Student: The target is a bacterial DUF4129 domain-containing protein: MWILTTIGFFSIVQKPRQSGLTIRSRVATDLDRLRTTYLPTLSATVAGAGTDYPYRATVGREEFALALAQIARDITYANFKGEVARRHGHERERTYSKVWGVLQELEGGSS
The starting antibody Fv, numbered sequentially along each chain, is: VH: QVQLVETGGGLVQPGGSLRLSCEASEITISENVMTWVRQAPGKGLEWVSLIADFGSTFLSDSLKGRFTVSRDNSKNTMNLEMNSLRAGDTAVYYCARLDAPTLKYLDVWGQGTTVTVSS VL: AIQLTQSPSSLSASVGDRVTITCQATHDTLRPVNWYQQKPGKAPKLLIYDSSKLQTGVPSRFSGSGFGTTFTFTISSLQPEDIATYFCHQSISFLQIFGPGTKVEIK

The two are predicted to dock like this:
């Protein structure tokens, strides 16, 4: 799963033989905000793991499910990109706008 | 009017077991996020456990292995099973509900049930 | 681990006095703080939610404010029925984190 939220961008997978989930980020502070706001049991951030993502942490499946529900309940903004700019600044907003632009290819028959 | 009523408190010896029950009226426990919070005599509030509306259970780390939270949807109750009780478990035990839209505050509290662990 | 502290731990004030209690979080969780009143022998009662919003039926002399790591609770004019312990609280996922409480008494 990939999620773009007002607190960060995350990749979520279950590794082979893992009972919980691995949450990966491009930016260490994204995992820190996730831990302090939604996932207090998210493990310490591991850096430099030699994978597609430079930062990772682990959490239980049920804790992550509750966090997703709470992220959804916290949606009070009318404009996602505006809220991202307010929390993270315009550089992060521009990056997310490029993702939005790439995803428009789904409308043009990129299927 | 939403009401929560705790029962099952009493005097128990160290190493003993006790089961607390929280019965709800005018809400369905399985549709709500419910908590147990305790307060030792003269002390502050301490979170014990939570059961989510989707059925997952969470306990304070210090209580894992001794306590279990569950619900009985047929009786509209949340339960706390307490085993290997210690003097430090002496407290008033409250059940409380997290606000359904937000899950950010405890909007309904029961009156509590008293557990006393003494030799 | 995220913790809440409160200051003062206790206070004594006269009827009509302005009373202020501070709640401090060790981390900015981006979560609001809630305030509960507990009278002797009674269950806690929600007074303030979402840092500043008054619960239904709560007198307007109670107020709250703050963001980040520092939050305040104020009784604008202390009344005899306000003798209680006041707790701050944050809900973070399944964790319920409480401050240690502030006991308020009348001189």
């Amino acid at each position: 799963m990939w999620i773009l939220t007002t607190i960060g961008f995350f990749s979520i997978v279950q590794k082979p033989r893992q009972s919980g989930l691995t949450i990966r980020s491009r930016v260490a502070t994204d995992l820190d905000r996730l831990r302090t706001t939604y996932l207090p049991t998210l493990s310490a951030t591991v850096a430099g793991a030699g994978t597609d993502y430079p930062y990772r942490a682990t959490v239980g499946r049920e804790e992550f499910a509750l966090a997703l529900a709470q992220i959804a309940r916290d949606i009070t903004y009318a404009n996602f990109k505006g809220e991202v700019a307010r929390r993270h600044g315009h550089e992060r907003e521009r990056t997310y706008s490029k993702v939005w632009g790439v995803l428009q290819e789904l409308e043009g028959g990129s299927s | 009017q939403v009401q929560l009523v705790e029962t099952g408190g009493g005097l128990v010896q160290p190493g003993g077991s006790l089961r607390l029950s929280c019965e709800a009226s005018e809400i369905t426990i399985s549709e709500n996020v419910m908590t147990w919070v305790r307060q030792a005599p003269g002390k502050g509030l301490e979170w014990v456990s939570l059961i989510a509306d989707f059925g997952s259970t969470f306990l304070s780390d210090s209580l894992k292995g001794r306590f279990t939270v569950s619900r009985d949807n047929s009786k509209n109750t949340m339960n706390l099973e307490m085993n290997s009780l210690r003097a430090g478990d002496t407290a008033v035990y409250y059940c409380a509900r997290l606000d359904a839209p937000t899950l950010k505050y405890l909007d309904v509290w029961g009156q509590g049930t008293t557990v006393t662990v003494s030799s | 681990a995220i913790q809440l502290t409160q200051s003062p731990s206790s206070l004594s004030a006269s009827v009509g006095d302005r009373v202020t209690i501070t709640c401090q979080a060790t981390h900015d969780t981006l979560r609001p703080v809630n305030w509960y009143q507990q009278k002797p022998g009674k269950a806690p009662k929600l007074l303030i939610y979402d840092s500043s919003k008054l619960q239904t039926g709560v007198p307007s002399r109670f107020s709250g404010s703050g963001f980040g790591t520092t939050f305040t609770f104020t009784i604008s004019s202390l009344q005899p029925e306000d003798i209680a312990t006041y707790f701050c609280h944050q809900s973070i996922s399944f964790l319920q984190i409480f401050g240690p409480g502030t006991k308020v008494e009348i001189k």

Tutor: Every structure and binding outcome here is computed, and none comes from an assay.

Student: Is histidine in place of VH Leu103 an upgrade?

Tutor: Yes, a predicted upgrade. The starting design has no reliable docked position, whereas this mutant's His103, in CDR-H3, lies against the target's Arg73 and hydrogen-bonds to it. Leucine cannot make that side-chain bond, which probably explains the gain. This becomes the working design.

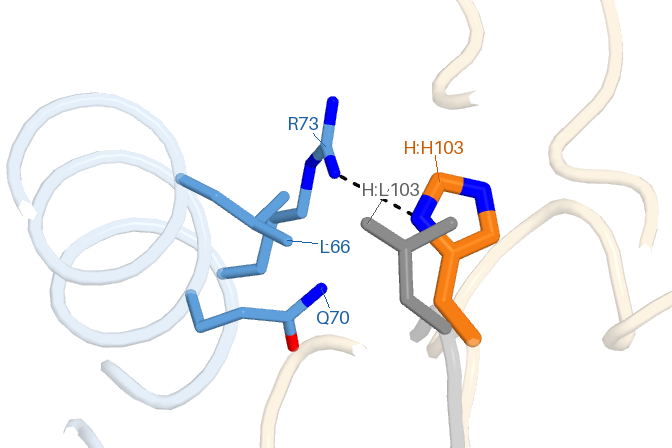
Histidine in place of VH Leu103 near target Leu66, Gln70 and Arg73, with the old side chain gray, the new orange and the target blue. Here and below, any dashes link polar atoms that lie close in one sampled model; a bond that most other predictions lack is treated as absent in the text.

Student: Do arginine in place of VL Ser93 and methionine in place of VL Leu95 compromise binding?

Tutor: Yes, severely, in the prediction. In CDR-L3, Ser93 hydrogen-bonds to the backbone of target Tyr38, and Leu95 rests on target Pro40. The mutant has no dependable placement. Arginine may be too long for serine's spot, but either substitution could be responsible.

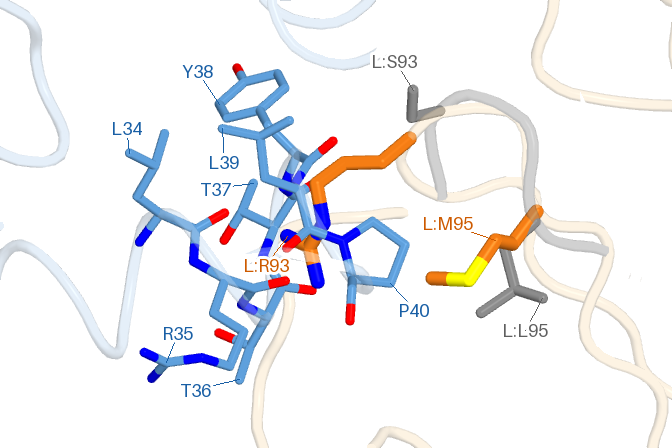
VL Arg93 and Met95, overlaid on the earlier pose, beside target residues Leu34 through Pro40.

Student: If I introduce leucine in place of VH His103 and arginine in place of VL Phe94, does binding go down?

Tutor: Yes, predicted binding drops sharply, and the docking becomes uncertain. The pair removes both histidine's bond to target Arg73 and the phenyl ring lying against target Pro40, Thr41, Glu63 and Leu66.

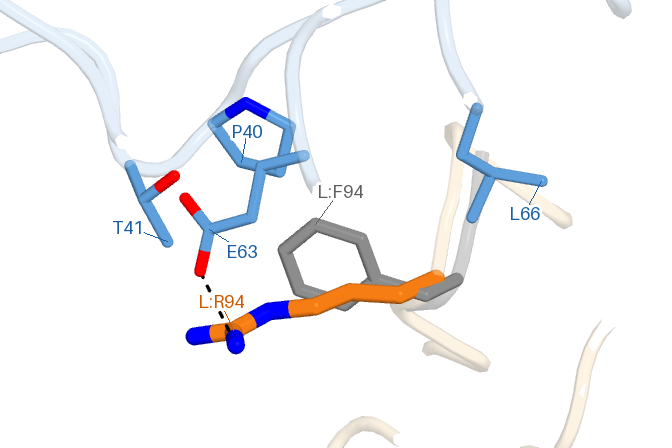
Arginine in place of VL Phe94, with target Pro40, Thr41, Glu63 and Leu66.

Student: Should tryptophan in place of VL Arg31 be avoided?

Tutor: Yes, modelled binding drops. Arg31, in CDR-L1, forms a salt bridge with target Asp74, hydrogen-bonds to the Thr37 backbone and leans on Tyr38. The mutant finds no convincing pose, plausibly because an uncharged ring cannot replace that charge pairing.

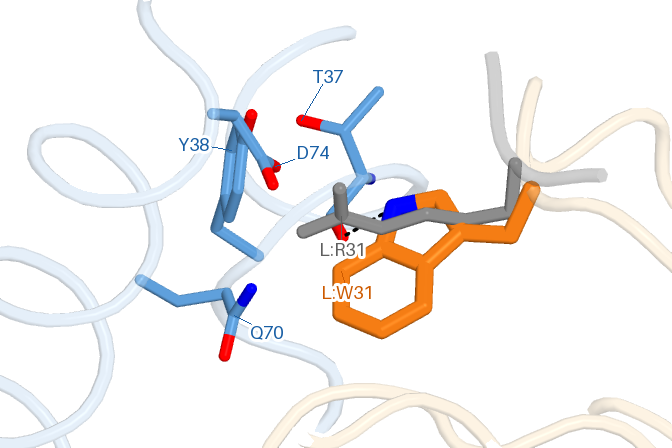
Tryptophan in place of VL Arg31, with target Thr37, Tyr38, Gln70 and Asp74.

Student: Are asparagine in place of VL Ser93 and valine in place of VL Phe94 an upgrade?

Tutor: No, a large predicted downgrade, with no trustworthy pose. Asparagine may not reproduce serine's bond to the target's Tyr38 backbone, and valine offers much less surface than phenylalanine. Their effects cannot be separated.

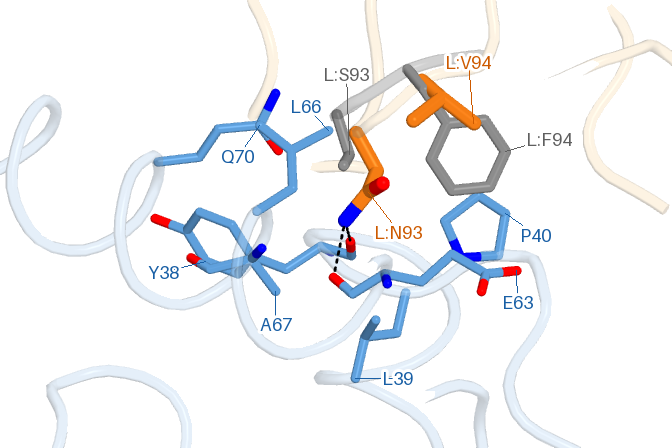
VL Asn93 and Val94, with target Tyr38, Pro40, Glu63 and Leu66.

Student: Does the combination of arginine in place of VH Pro101 and arginine in place of VH Lys104 compromise binding?

Tutor: No, it's a predicted improvement. Pro101 has no steady contact, while Arg101 hydrogen-bonds through its backbone to target Arg73, perhaps because the loop is freed from proline's constraint. Arg104 keeps lysine's salt bridge to target Asp74, although VL Arg31 stops leaning on target Tyr38. Both substitutions join the working design.

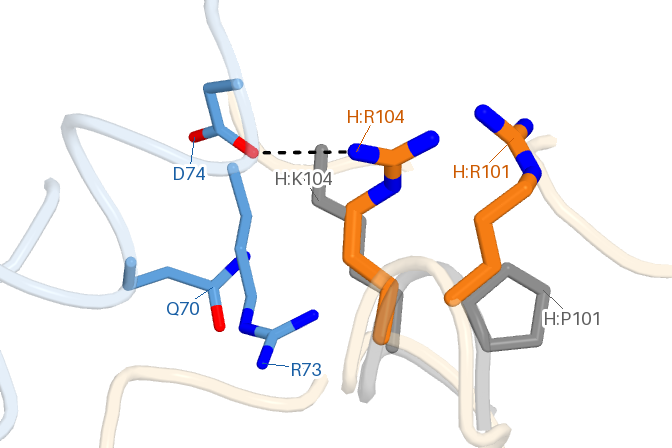
VH Arg101 and Arg104, with target Gln70, Arg73 and Asp74.

Student: With methionine in place of VH Phe54 and tyrosine in place of VL Thr29, does binding go down?

Tutor: Yes, the computed drop is steep. Phe54, in CDR-H2, covers target Ala65 and Leu66, and Thr29 makes a backbone hydrogen bond to target Thr37. The mutant cannot be placed with confidence. Flexible methionine may cover that nonpolar patch poorly, or tyrosine may crowd CDR-L1.

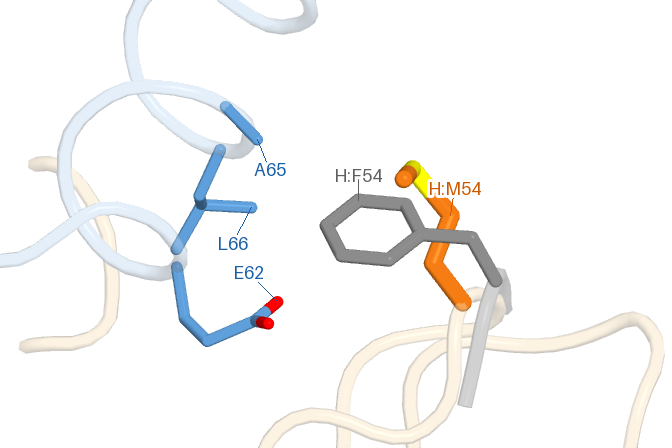
Methionine in place of VH Phe54, with target Glu62, Ala65 and Leu66.

Student: Should I avoid glutamine in place of VL His27 together with leucine in place of VL Phe94?

Tutor: No, the pair boosts predicted binding and is carried forward. Position 27 only grazes target Thr36 either way. Leu94 keeps just Glu63 of phenylalanine's four target partners, but VL Arg31 gains packing and a hydrogen bond with target Tyr38, and VL Ser93 bonds to that residue's backbone. The smaller side chain may let its neighbors settle, though neither substitution is isolated.

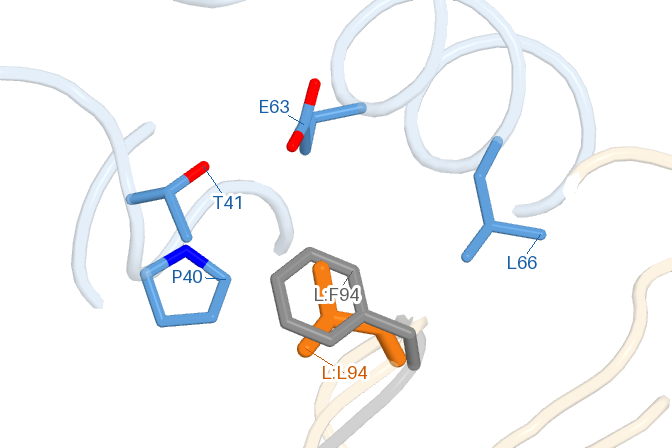
Leucine in place of VL Phe94, with target Pro40, Thr41, Glu63 and Leu66.

Student: Is alanine in place of VH Ser56, plus threonine in place of VL Ser51, an upgrade?

Tutor: Yes, the predictions call it an upgrade, and both enter the working design. Ala56 still sits against target Glu62 but lacks serine's hydrogen bond to it. Position 51 has no lasting target contact before or after. The contacts don't explain this gain.

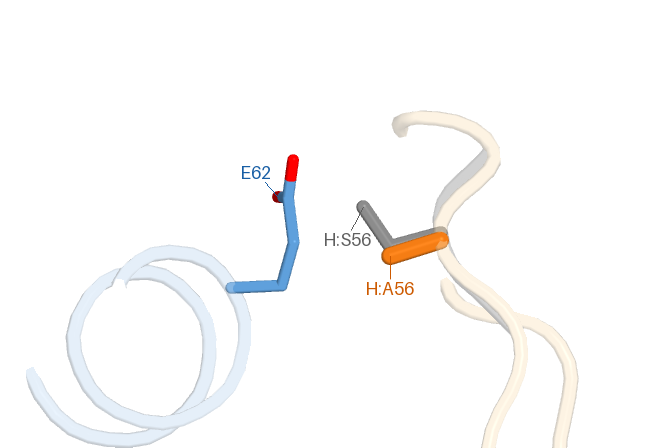
Alanine in place of VH Ser56, with target Glu62.

Student: Do arginine in place of VL Thr29 and valine in place of VL Leu95 compromise binding?

Tutor: Yes, they weaken predicted binding. Arg29 keeps the backbone bond to target Thr37 and adds packing on Thr36, while Val95 still meets target Pro40. VL Ile2, Gln27 and Leu94 also gain contacts, so the loss has no visible cause. More contact does not guarantee a better design.

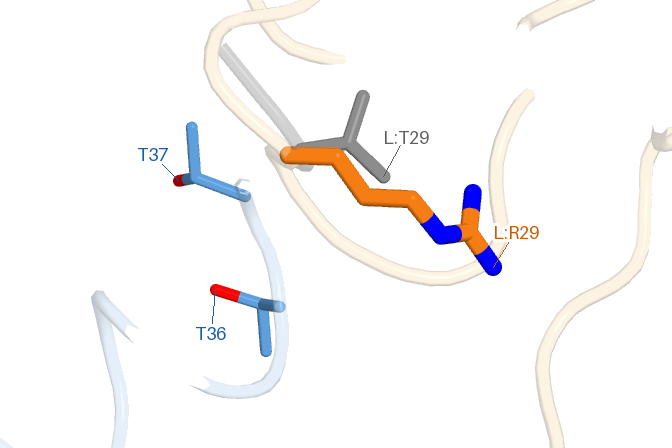
Arginine in place of VL Thr29, with target Thr36 and Thr37.

Student: So if I introduce histidine in place of VH Arg104 and asparagine in place of VL Arg31, does binding go down?

Tutor: Yes, it is predicted to fall heavily. Both salt bridges to target Asp74 vanish. His104 hydrogen-bonds to target Gln70 and Asp74 instead, and Asn31 to the Thr37 backbone, while VH Ala100 and VL Thr29 lose their backbone bonds. Neutral hydrogen bonds seem a poor substitute for positive charge here.

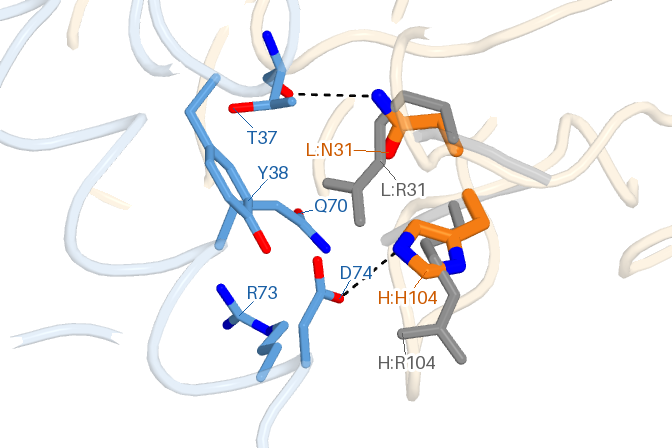
VH His104 and VL Asn31, with target Thr37, Tyr38, Gln70, Arg73 and Asp74.

Student: Should tyrosine in place of VH Ala52, with isoleucine in place of VL Thr29, be avoided?

Tutor: Yes, expected binding falls a long way, and no credible pose remains. Ala52 just brushes target Leu66, so there may be no room for a ring. Isoleucine could also disturb position 29's backbone bond to target Thr37.

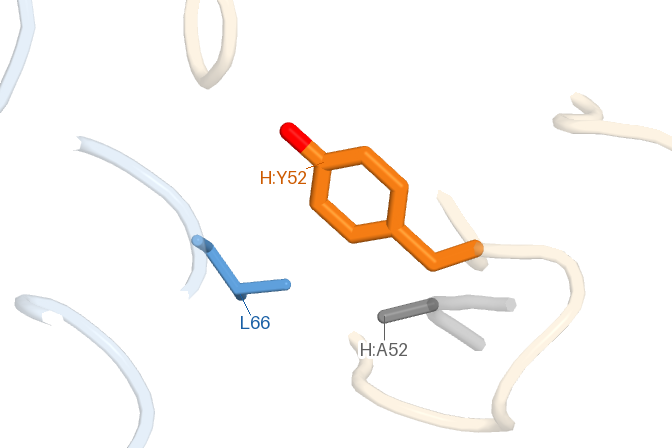
Tyrosine in place of VH Ala52, with target Leu66.

Student: Are asparagine in place of VH His103 and threonine in place of VL Ile92 an upgrade?

Tutor: No, a modelled downgrade. Asn103 still lies against target Arg73 but loses the hydrogen bond, so polarity alone seems insufficient. Ile92 packs against target Tyr38 and Pro40, which the smaller threonine only skims. VL Leu94 gains contact with target Leu66, but VL Arg31 loses its packing on Tyr38.

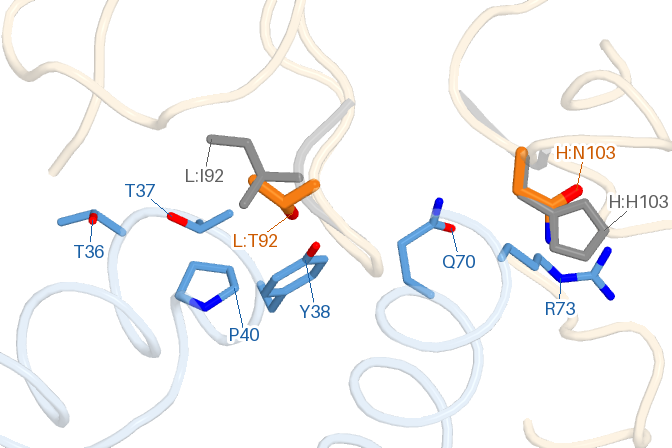
VH Asn103 and VL Thr92, with target Thr37, Tyr38, Pro40 and Arg73.

Student: Do phenylalanine in place of VH Leu50 and tyrosine in place of VH Phe58 compromise binding?

Tutor: Yes, badly, by prediction. Phe50 presses on target Leu66, which leucine hardly reaches. Tyr58 keeps contact with target Glu63 and Leu66 but trades packing on Glu62 for a hydrogen bond to its backbone. Meanwhile VH Phe54 leaves target Ala65, and VH Ala100 and Thr102 lose backbone bonds to target Arg73 and Gln70. The added bulk may displace VH along the helix.

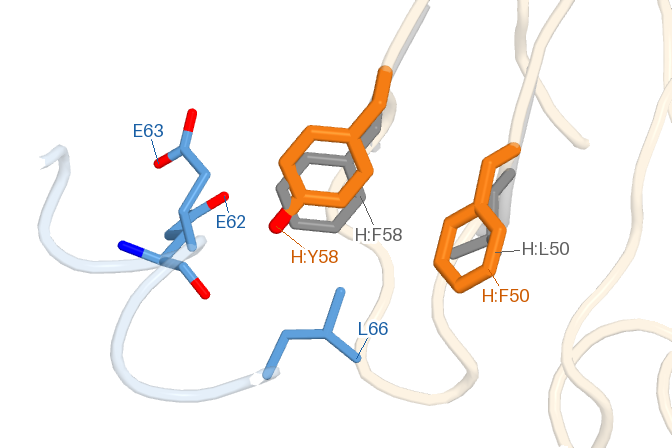
VH Phe50 and Tyr58, with target Glu62, Glu63 and Leu66.

Student: If I use leucine in place of VL Ile92 and glutamate in place of VL Leu95, does binding go down?

Tutor: Yes, computed binding plunges, leaving the placement uncertain. Both original residues touch target Pro40, and Ile92 also meets Tyr38. A carboxylate probably suits proline's nonpolar ring poorly, though leucine's different branching could matter too.

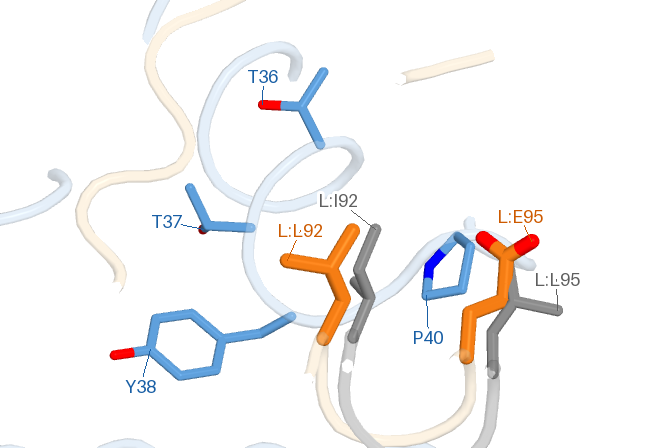
VL Leu92 and Glu95, with target Thr36, Thr37, Tyr38 and Pro40.

Student: Should lysine in place of VL Leu94 be avoided?

Tutor: Yes, predicted binding drops greatly. In the working design Leu94 now only grazes target Thr41, Glu63 and Leu66, and lysine does the same, forming no salt bridge. VL Arg31 and Ile92 lose packing on target Tyr38, and VL Ser93 on Leu66. An unpaired charge may unsettle the surrounding loops.

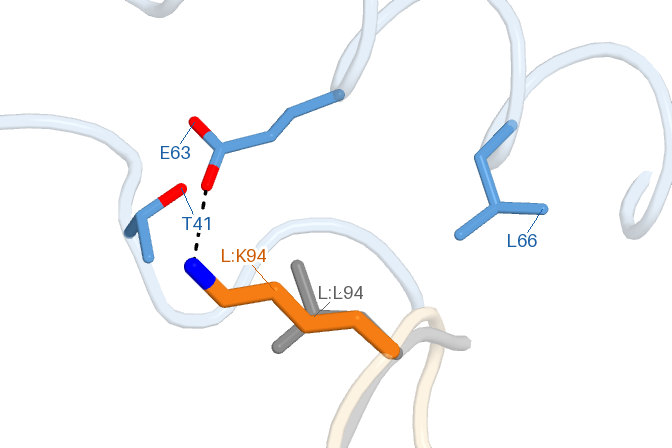
Lysine in place of VL Leu94, with target Thr41, Glu63 and Leu66.

Student: Is lysine in place of VH Phe58, with isoleucine in place of VL Arg31, an upgrade?

Tutor: No, a major predicted downgrade, without a reliable pose. It gives up the ring lying across target Glu62, Glu63 and Leu66, along with Arg31's salt bridge to target Asp74. Either loss could be decisive.

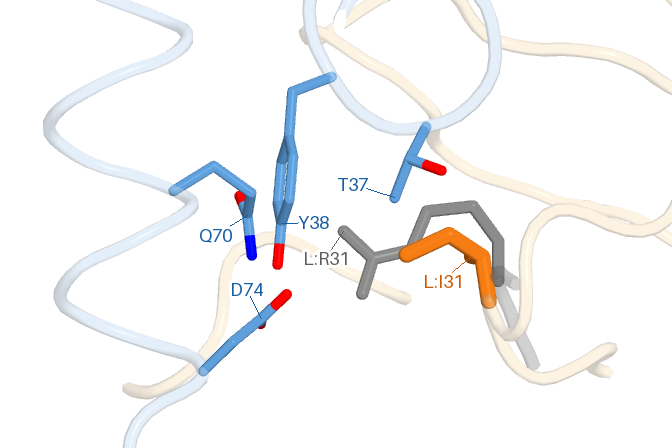
Isoleucine in place of VL Arg31, overlaid on the earlier pose, with target Thr37, Tyr38, Gln70 and Asp74.

Student: Do leucine in place of VH Ala56 and leucine in place of VH His103 compromise binding?

Tutor: Yes, strongly, according to the prediction, and the docking is again unresolved. Leu56 may crowd target Glu62, where alanine fits. Leu103 removes the hydrogen bond to target Arg73, undoing a substitution that helps on its own.

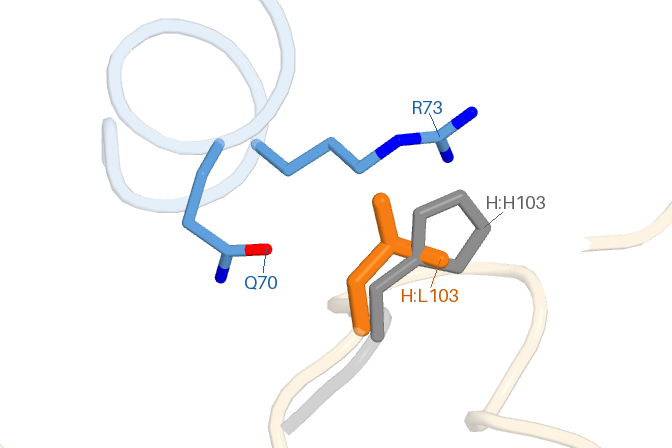
Leucine in place of VH His103, with target Gln70 and Arg73.

Student: Which design comes out best?

Tutor: The one with VH Ala56, Arg101, His103 and Arg104, and VL Gln27, Thr51 and Leu94. It has a confidently modelled interface and is predicted to bind far better than the start.
Its sequence is: VH: QVQLVETGGGLVQPGGSLRLSCEASEITISENVMTWVRQAPGKGLEWVSLIADFGATFLSDSLKGRFTVSRDNSKNTMNLEMNSLRAGDTAVYYCARLDARTHRYLDVWGQGTTVTVSS VL: AIQLTQSPSSLSASVGDRVTITCQATQDTLRPVNWYQQKPGKAPKLLIYDTSKLQTGVPSRFSGSGFGTTFTFTISSLQPEDIATYFCHQSISLLQIFGPGTKVEIK

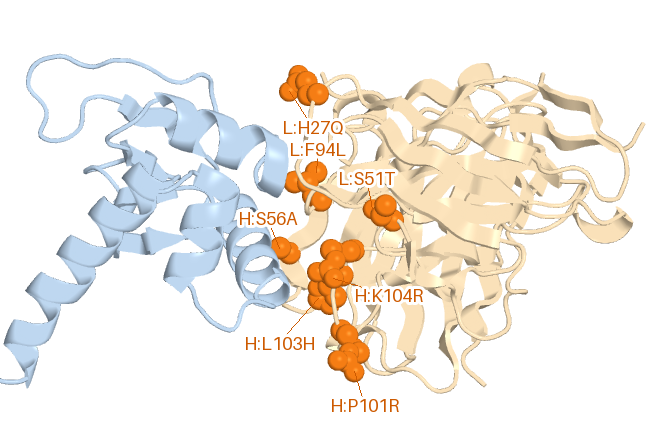
The final complex, target pale blue and binder pale orange, with side chains that differ from the start as orange spheres.

Student: What does this target want from a binder?

Tutor: The predictions favor positive charge at target Asp74, supplied by VH Arg104 and VL Arg31. Target Arg73 takes a hydrogen bond from VH His103, a salt bridge from VH Asp53, and backbone bonds from VH Ala100 and Arg101, while VH Thr102's backbone holds target Gln70.

They also favor nonpolar cover: VH Phe54 and Phe58 around target Leu66, with small VH Ala56 beside Glu62, and VL Ile92 and Leu95 on target Pro40. VL Thr29 and Ser93 hydrogen-bond to target Thr37 and Tyr38.

They argue against lysine at VL 94, tryptophan at VL 31 and leucine at VH 103. Less certainly, since these substitutions come in pairs, they discourage extra bulk at VH 50, 52 and 56, replacing VL Thr29 or Ser93, and charge at VH 58 or VL 95.